Biochemist: The target is a tail assembly chaperone from Kitasatospora cheerisanensis KCTC 2395.

Target sequence: MTNTPVSLAGLMQEAEQTYTGLPIELRAGGTATLLNPVMLDDETREHAVELMAALDAADGTSIGDQVDAVRTALVSVADDQDAVHEEIRDWPVPALLLVLQHYMKAVQLGEASSSSS

Starting minibinder: SKKKFSFISIAMILARAIEKGDEEGEKELEEVLKYGNPEDLEEAFDLAAEMIVLAGEENEEIRERLKSIYEKVVKKVEEKKKEQ

A model of the two together, with the target as the first chain:
Amino acid sequence: MTNTPVSLAGLMQEAEQTYTGLPIELRAGGTATLLNPVMLDDETREHAVELMAALDAADGTSIGDQVDAVRTALVSVADDQDAVHEEIRDWPVPALLLVLQHYMKAVQLGEASSSSS
Amino acid sequence: SKKKFSFISIAMILARAIEKGDEEGEKELEEVLKYGNPEDLEEAFDLAAEMIVLAGEENEEIRERLKSIYEKVVKKVEEKKKEQ
């Protein structure tokens, strides 16, 4: 048991280590990250949650529009939105959905099964 | 009538069911087969199968679930054709 004083810097470091995002390797070089919603500001997080929820309620939209919505939702949680947009714009649909699946697992596991709360 | 599941949701649920043999995946699979739009099921399965191949995580259990789930999808689609 530690008695280390609580600090903002320490809490932020622990949050970054706990609420990891999903890194995306960029063909242009470097890495961008699809951030855990906990690490997004409130407005960005609310918008991203709305976009993700809309994927389930795609009644009346074409499959193409649904795929475009997946791209938009993934970009909305990126730390470098322009870079992720350019990287995934030509990805095949299975790759987009696989990345979405991995992202949802990473953030749902942190929410759904967290026993450290 | 209104669709209960989007095409994307069907594909994601099928991919999870193929990848995992857990209780949650089986429940979601049953819901999709019962309430999913039959016109979407076969194409969504093809997409889910492509996701599994791209992930490179194929093993004997996943191949068995892939075959089993495909047979269920085909059966459901054929049942819908008879109702038309």

Structural biologist: Every structure and binding effect discussed here is computed rather than measured.

Biochemist: The first trial changes the binder's Lys2 to Tyr and Ser6 to Thr. What happens?

Structural biologist: The modelled interaction gets much weaker. Both sit in the opening loop, where Lys2 has no lasting contact and Ser6 hydrogen-bonds to the backbone of target Leu55. Threonine's extra methyl might crowd that spot, but the variant cannot be placed reliably.

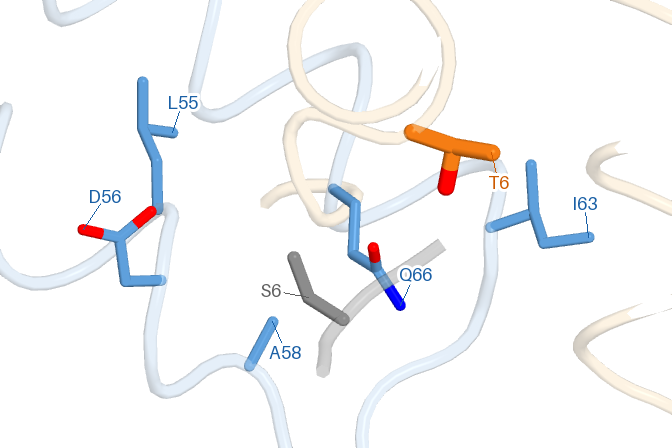
Ser6 to Thr, overlaid on the earlier pose near target Leu55 and Asp56, with the old side chain gray, the new orange and target residues blue. Each close-up shows one of several predicted models, with close polar atoms joined by dashes; the text follows the consensus of the predictions, so the two can differ.

Biochemist: What about Phe7 to Ile and Arg16 to Lys, in helix 1?

Structural biologist: That is expected to be a weaker binder. Ile7 still rests against target Ile63 but loses Phe7's backbone hydrogen bond to target Gln66. Lys16, like the arginine, only grazes target Gln101.

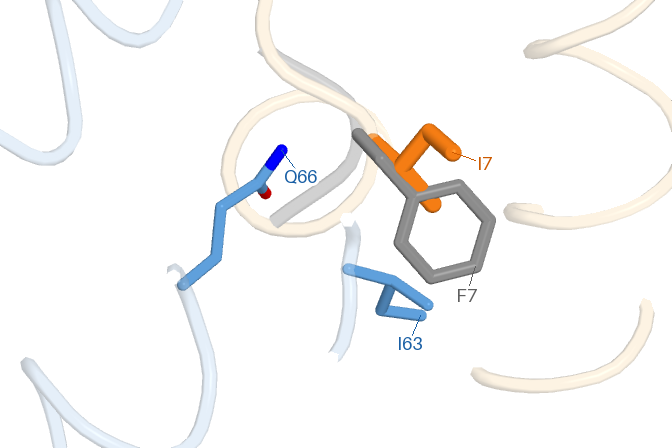
Phe7 to Ile beside target Ile63 and Gln66.

Biochemist: And Phe7 to Lys with Ala15 to Asp?

Structural biologist: The pair is predicted to be very damaging. Asp15 gains a hydrogen bond to target Gln101, but charged Lys7 hardly reaches target Ile63, a plausible cost at a greasy site. Binder Glu19 also loses its salt bridge to target Lys105.

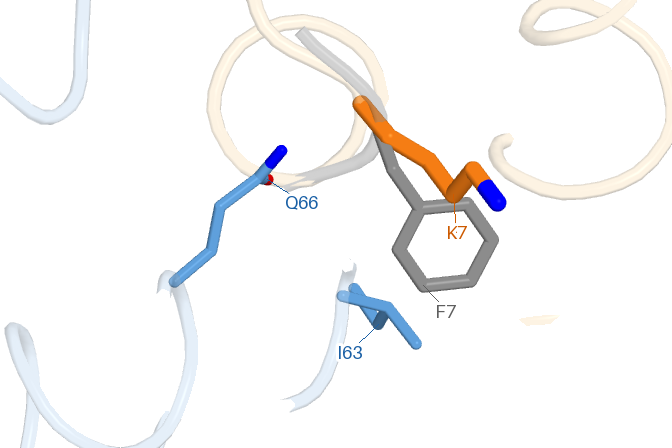
Phe7 to Lys near target Ile63 and Gln66.

Biochemist: Next, Ser6 to Lys and Glu50 to Arg?

Structural biologist: The modelled interaction weakens sharply, leaving no trustworthy arrangement. Lysine lacks serine's short hydroxyl for reaching the target backbone, and helix 3's Glu50 normally lies against target Pro94. Either change could be responsible.

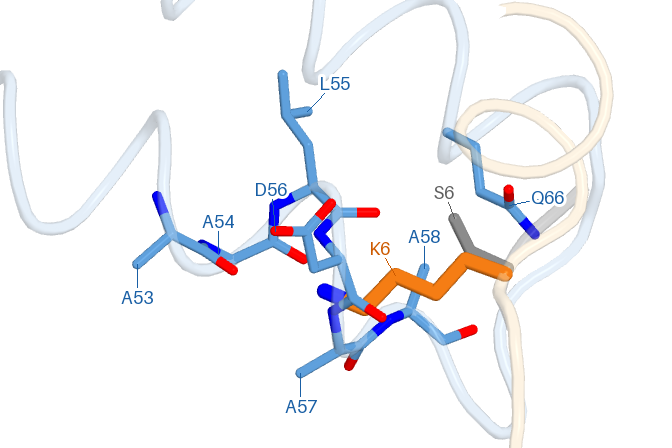
Ser6 to Lys, overlaid on the earlier pose near target Leu55 and Asp56.

Biochemist: Glu50 to Lys with Met51 to Leu?

Structural biologist: Expect a far weaker binder, with its position uncertain. Flexible Met51 covers target Pro94 and Leu97. Branched leucine might fit less well, or the neighboring charge reversal might hurt.

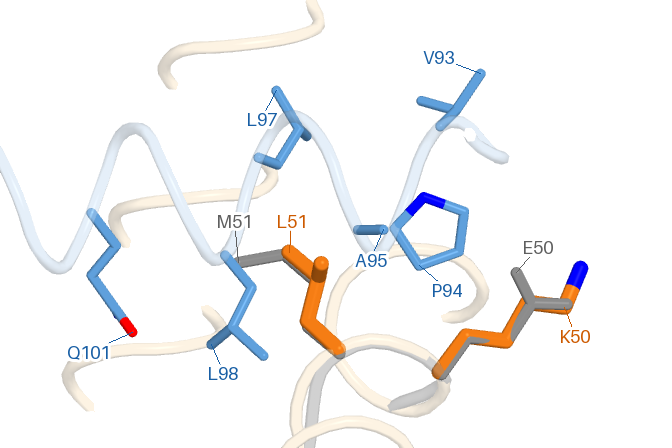
Glu50 to Lys and Met51 to Leu, overlaid on the earlier pose near target Pro94 and Leu97.

Biochemist: How about Met12 to His and Glu50 to Leu?

Structural biologist: Together they are predicted to be highly damaging. Helix 1's Met12 nestles against target Leu97, Leu100 and Gln101, a largely oily patch that may not suit a polar ring. Without a dependable model of the complex, that remains conjecture.

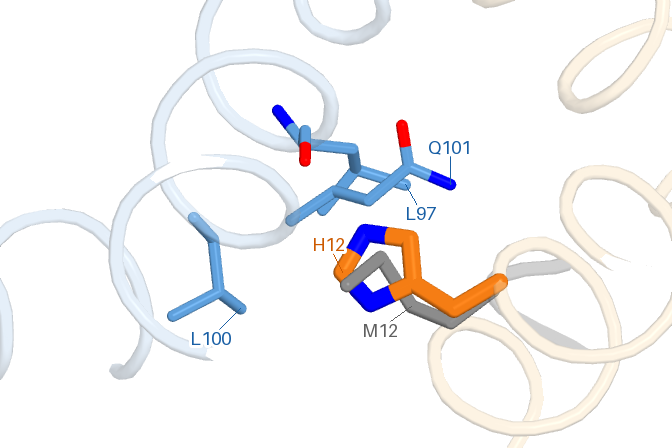
Met12 to His, overlaid on the earlier pose by target Leu97, Leu100 and Gln101.

Biochemist: Ser6 to Asn and Ala11 to Glu?

Structural biologist: The modelled interaction gets much weaker, and the docking is unreliable. Ala11 skims target Leu97, so glutamate could push charge toward a hydrophobic surface, while asparagine may not reproduce serine's hydrogen bond.

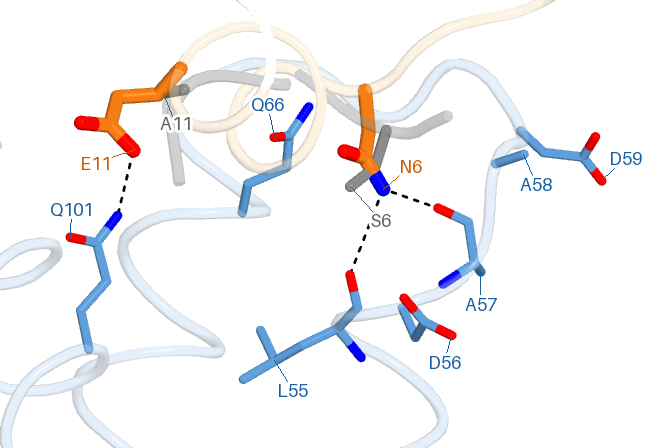
Ser6 to Asn and Ala11 to Glu, with target Leu55, Asp56 and Gln66.

Biochemist: Lys2 to Phe with Met12 to Asn?

Structural biologist: A weaker binder is expected. Position 2 stays clear of the target, while Asn12 only brushes the patch Met12 covered. The short, polar side chain is the likelier culprit.

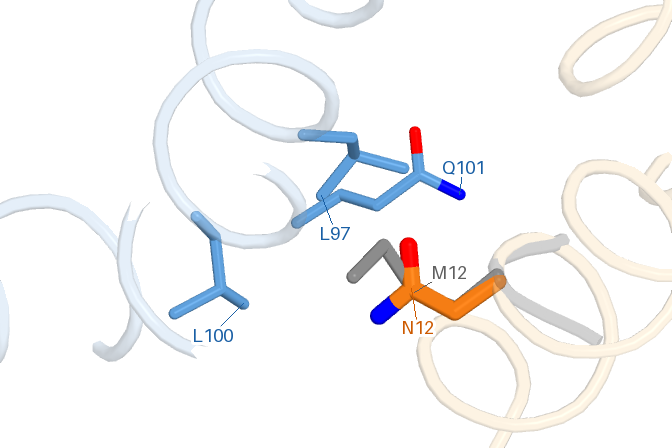
Met12 to Asn facing target Leu97, Leu100 and Gln101.

Biochemist: Lys3 to Pro and Glu19 to Lys?

Structural biologist: These are predicted to be damaging. Neither residue at loop position 3 engages the target. In helix 1, Lys19 gives up the salt bridge to target Lys105 and may repel it instead.

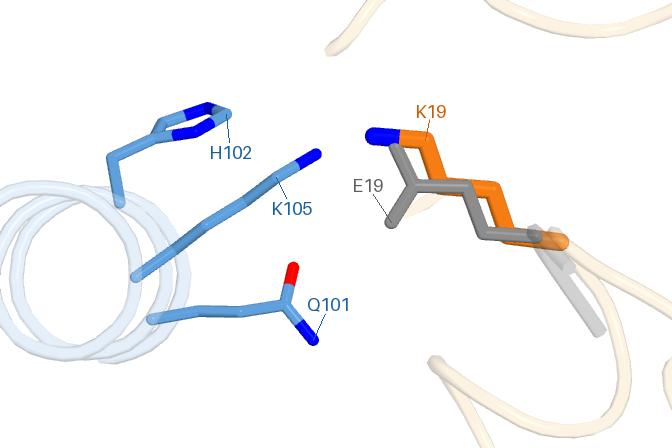
Glu19 to Lys near target Lys105.

Biochemist: Lys2 to Pro with Glu50 to Gln?

Structural biologist: Both are predicted to be tolerated, with essentially no difference, so the start remains the working design. Pro2 stays unengaged, and binder Ser6 adds a backbone hydrogen bond with target Asp56. Gln50 keeps the contact with target Pro94, suggesting that negative charge is dispensable there.

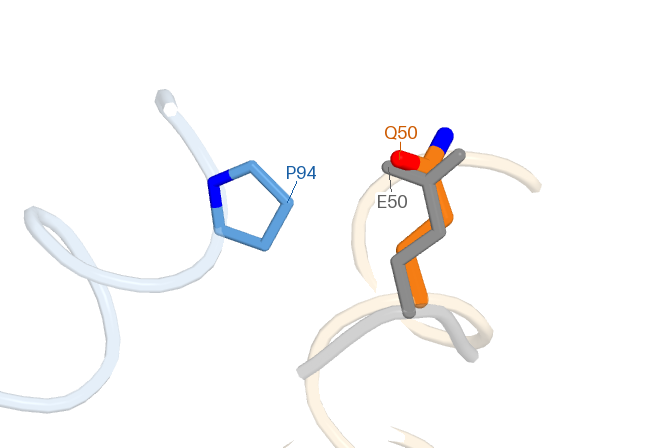
Glu50 to Gln against target Pro94.

Biochemist: Phe5 to Pro and Met12 to Leu?

Structural biologist: The modelled interaction gets stronger, and this becomes the working design. Phe5 had no steady contact, and Pro5 only skirts the target, but the loop around it engages. Binder Lys3 meets target Ala57, and binder Lys4 and Ser6 form backbone hydrogen bonds with target Ala58 and Asp56, respectively. Proline may stiffen the loop in a useful shape. Leu12 retains only the contact with target Leu97 but stays hydrophobic. Neither change can take sole credit.

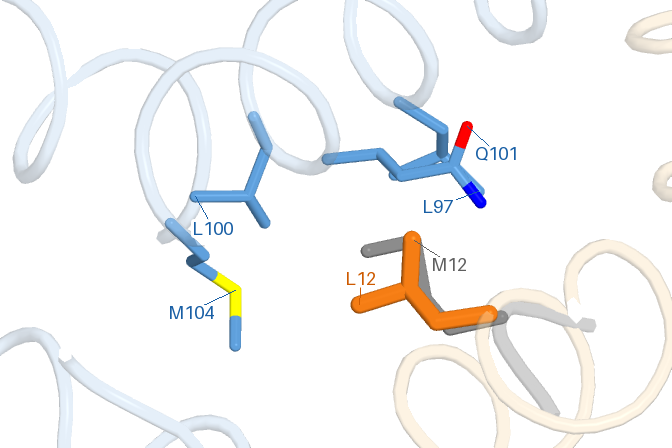
Met12 to Leu beside target Leu97, Leu100 and Gln101.

Biochemist: From there, Ile8 to Leu and Ala55 to Tyr?

Structural biologist: That should be a far weaker binder, and no clear binding mode emerges. Helix 1's Ile8 fits among target Gln66, Val70 and Leu97, while helix 3's Ala55 touches target Leu98. Different branching or tyrosine's bulk could spoil those fits.

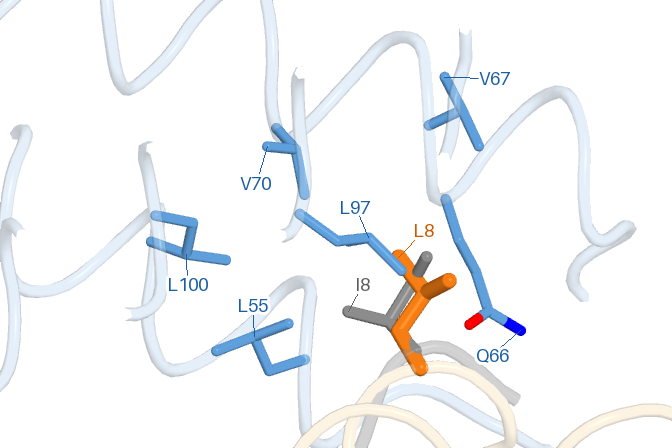
Ile8 to Leu among target Gln66, Val70 and Leu97.

Biochemist: Phe7 to Ile, now with Glu19 to Asp?

Structural biologist: The prediction is heavy damage. Ile7 keeps its contacts with target Ile63 and Gln66, and Asp19 loses only a glancing touch on target Gln101, as the working design lacks the salt bridge. Those local effects explain little, but the backbone hydrogen bonds from binder Lys4 and Ser6 also disappear.

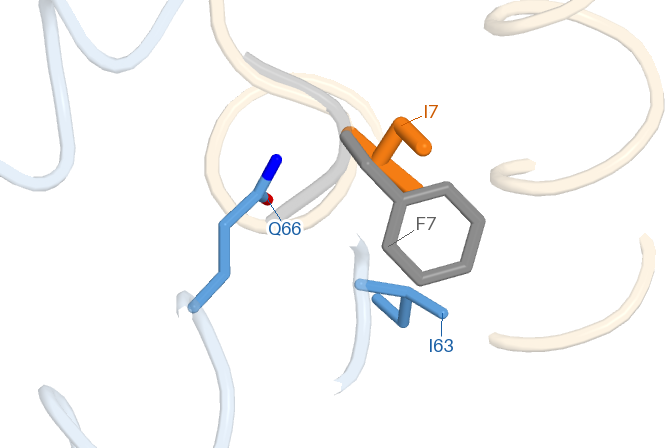
Phe7 to Ile alongside target Ile63 and Gln66.

Biochemist: Ile8 to Gln and Glu24 to Tyr?

Structural biologist: The modelled interaction becomes far weaker, with no credible placement. Glu24, in helix 2, has no regular target contact, so suspicion falls on putting a polar amide against target Val70 and Leu97.

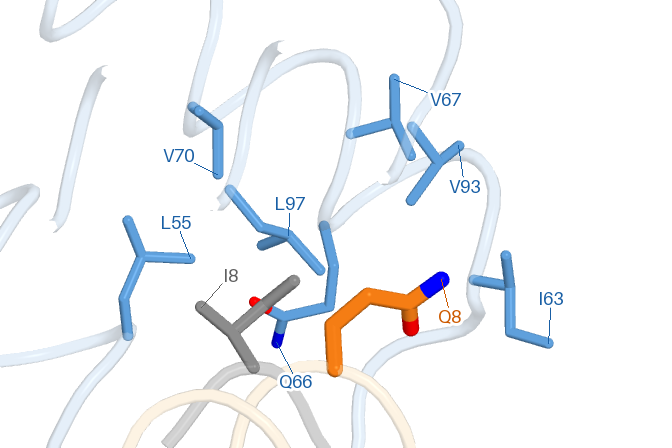
Ile8 to Gln near target Val70 and Leu97.

Biochemist: Ser6 to Ala with Glu43 to Phe?

Structural biologist: A much weaker binder is expected. In helix 3, Phe43 settles against target Ile63, which glutamate scarcely reached. However, Ala6 has no hydroxyl to bond with target Leu55, and binder Lys4 loses its backbone bond. The loop's anchoring may outweigh the added packing.

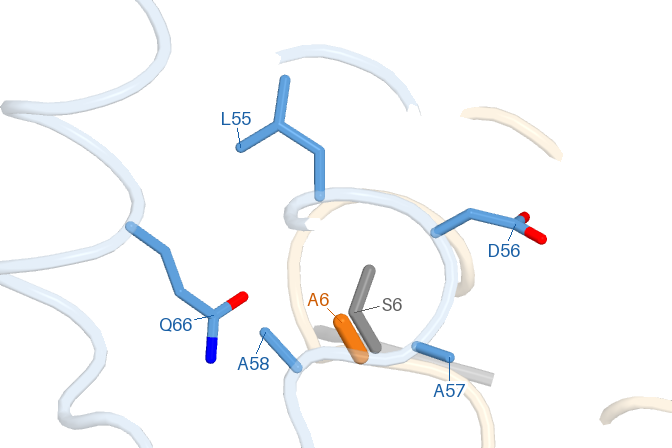
Ser6 to Ala by target Leu55, Asp56, Ala57 and Ala58.

Biochemist: Arg16 to Glu and Leu47 to Thr?

Structural biologist: The combination is predicted to be advantageous and becomes the working design. Where arginine grazed target Gln101, Glu16 hydrogen-bonds to it and forms a salt bridge with target Lys105. Binder Lys20 also no longer sits near that like charge. In helix 3, Thr47 keeps target Pro94 but relinquishes target Val93 and Leu97, while binder Phe7 picks up Val93. Better charge matching probably helps, though the changes are not separated.

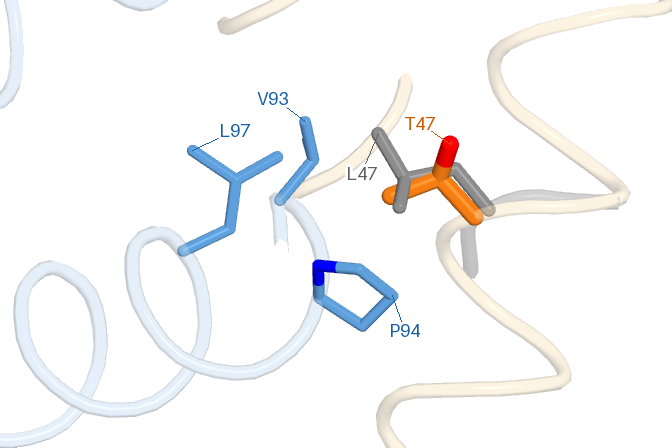
Leu47 to Thr beside target Val93, Pro94 and Leu97.

Biochemist: Ser6 to Tyr with Glu19 to Thr?

Structural biologist: The modelled interaction gets weaker. Bulky Tyr6 leans on target Ala58 but forfeits serine's hydrogen bonds to target Leu55 and Asp56. Thr19 cannot form the salt bridge to target Lys105, which Glu19 has regained in the working design.

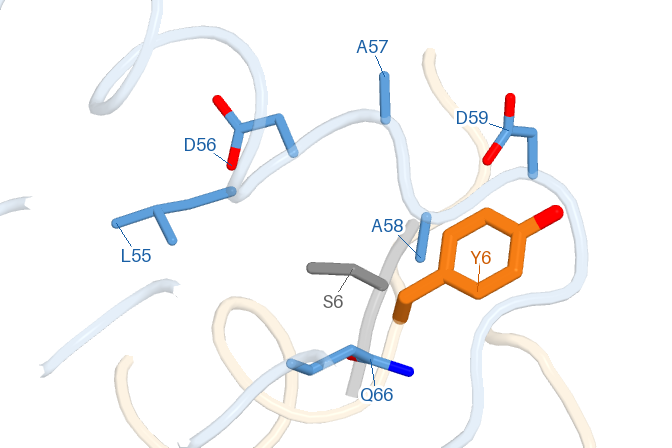
Ser6 to Tyr near target Leu55, Asp56 and Ala58.

Biochemist: Which design comes out best?

Structural biologist: The one carrying Phe5 to Pro, Met12 to Leu, Arg16 to Glu and Leu47 to Thr. It is expected to be a stronger binder than the start, and its interface is confidently modelled.

Final sequence: SKKKPSFISIALILAEAIEKGDEEGEKELEEVLKYGNPEDLEEAFDTAAEMIVLAGEENEEIRERLKSIYEKVVKKVEEKKKEQ

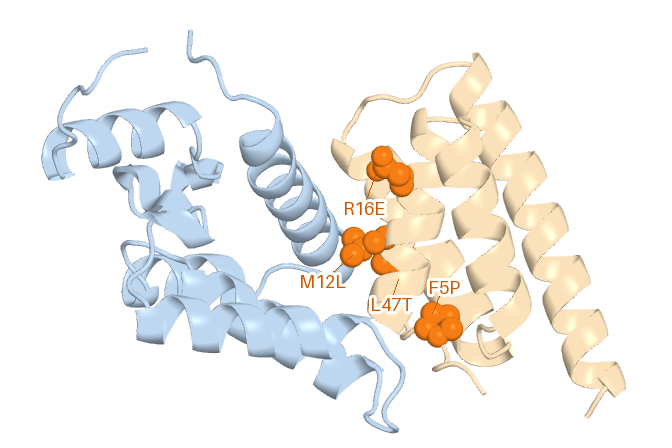
The final complex, with the target pale blue, the binder pale orange and side chains differing from the start as orange spheres.

Biochemist: So what does this target want from a binder?

Structural biologist: The predictions favor a loop held against target Leu55 through Ala58, with Pro5 next to a small hydroxyl at binder position 6. Every replacement of Ser6 fares worse, though always alongside another change.

They also favor a hydrophobic center: binder Phe7 against target Ile63 and Val93, binder Ile8 against target Val70 and Leu97, and a nonpolar side chain at 12. On helix 3, binder Thr47, Met51, Leu54 and Ala55 cover the target's stretch from Pro94 to Leu98, and position 50 accepts glutamate or glutamine. At the edge, glutamates at binder positions 16 and 19 complement target Lys105.

The predictions argue against polar or charged side chains at binder positions 7, 8 and 12, positive charge facing target Lys105, and anything that loosens the loop's hydrogen bonds.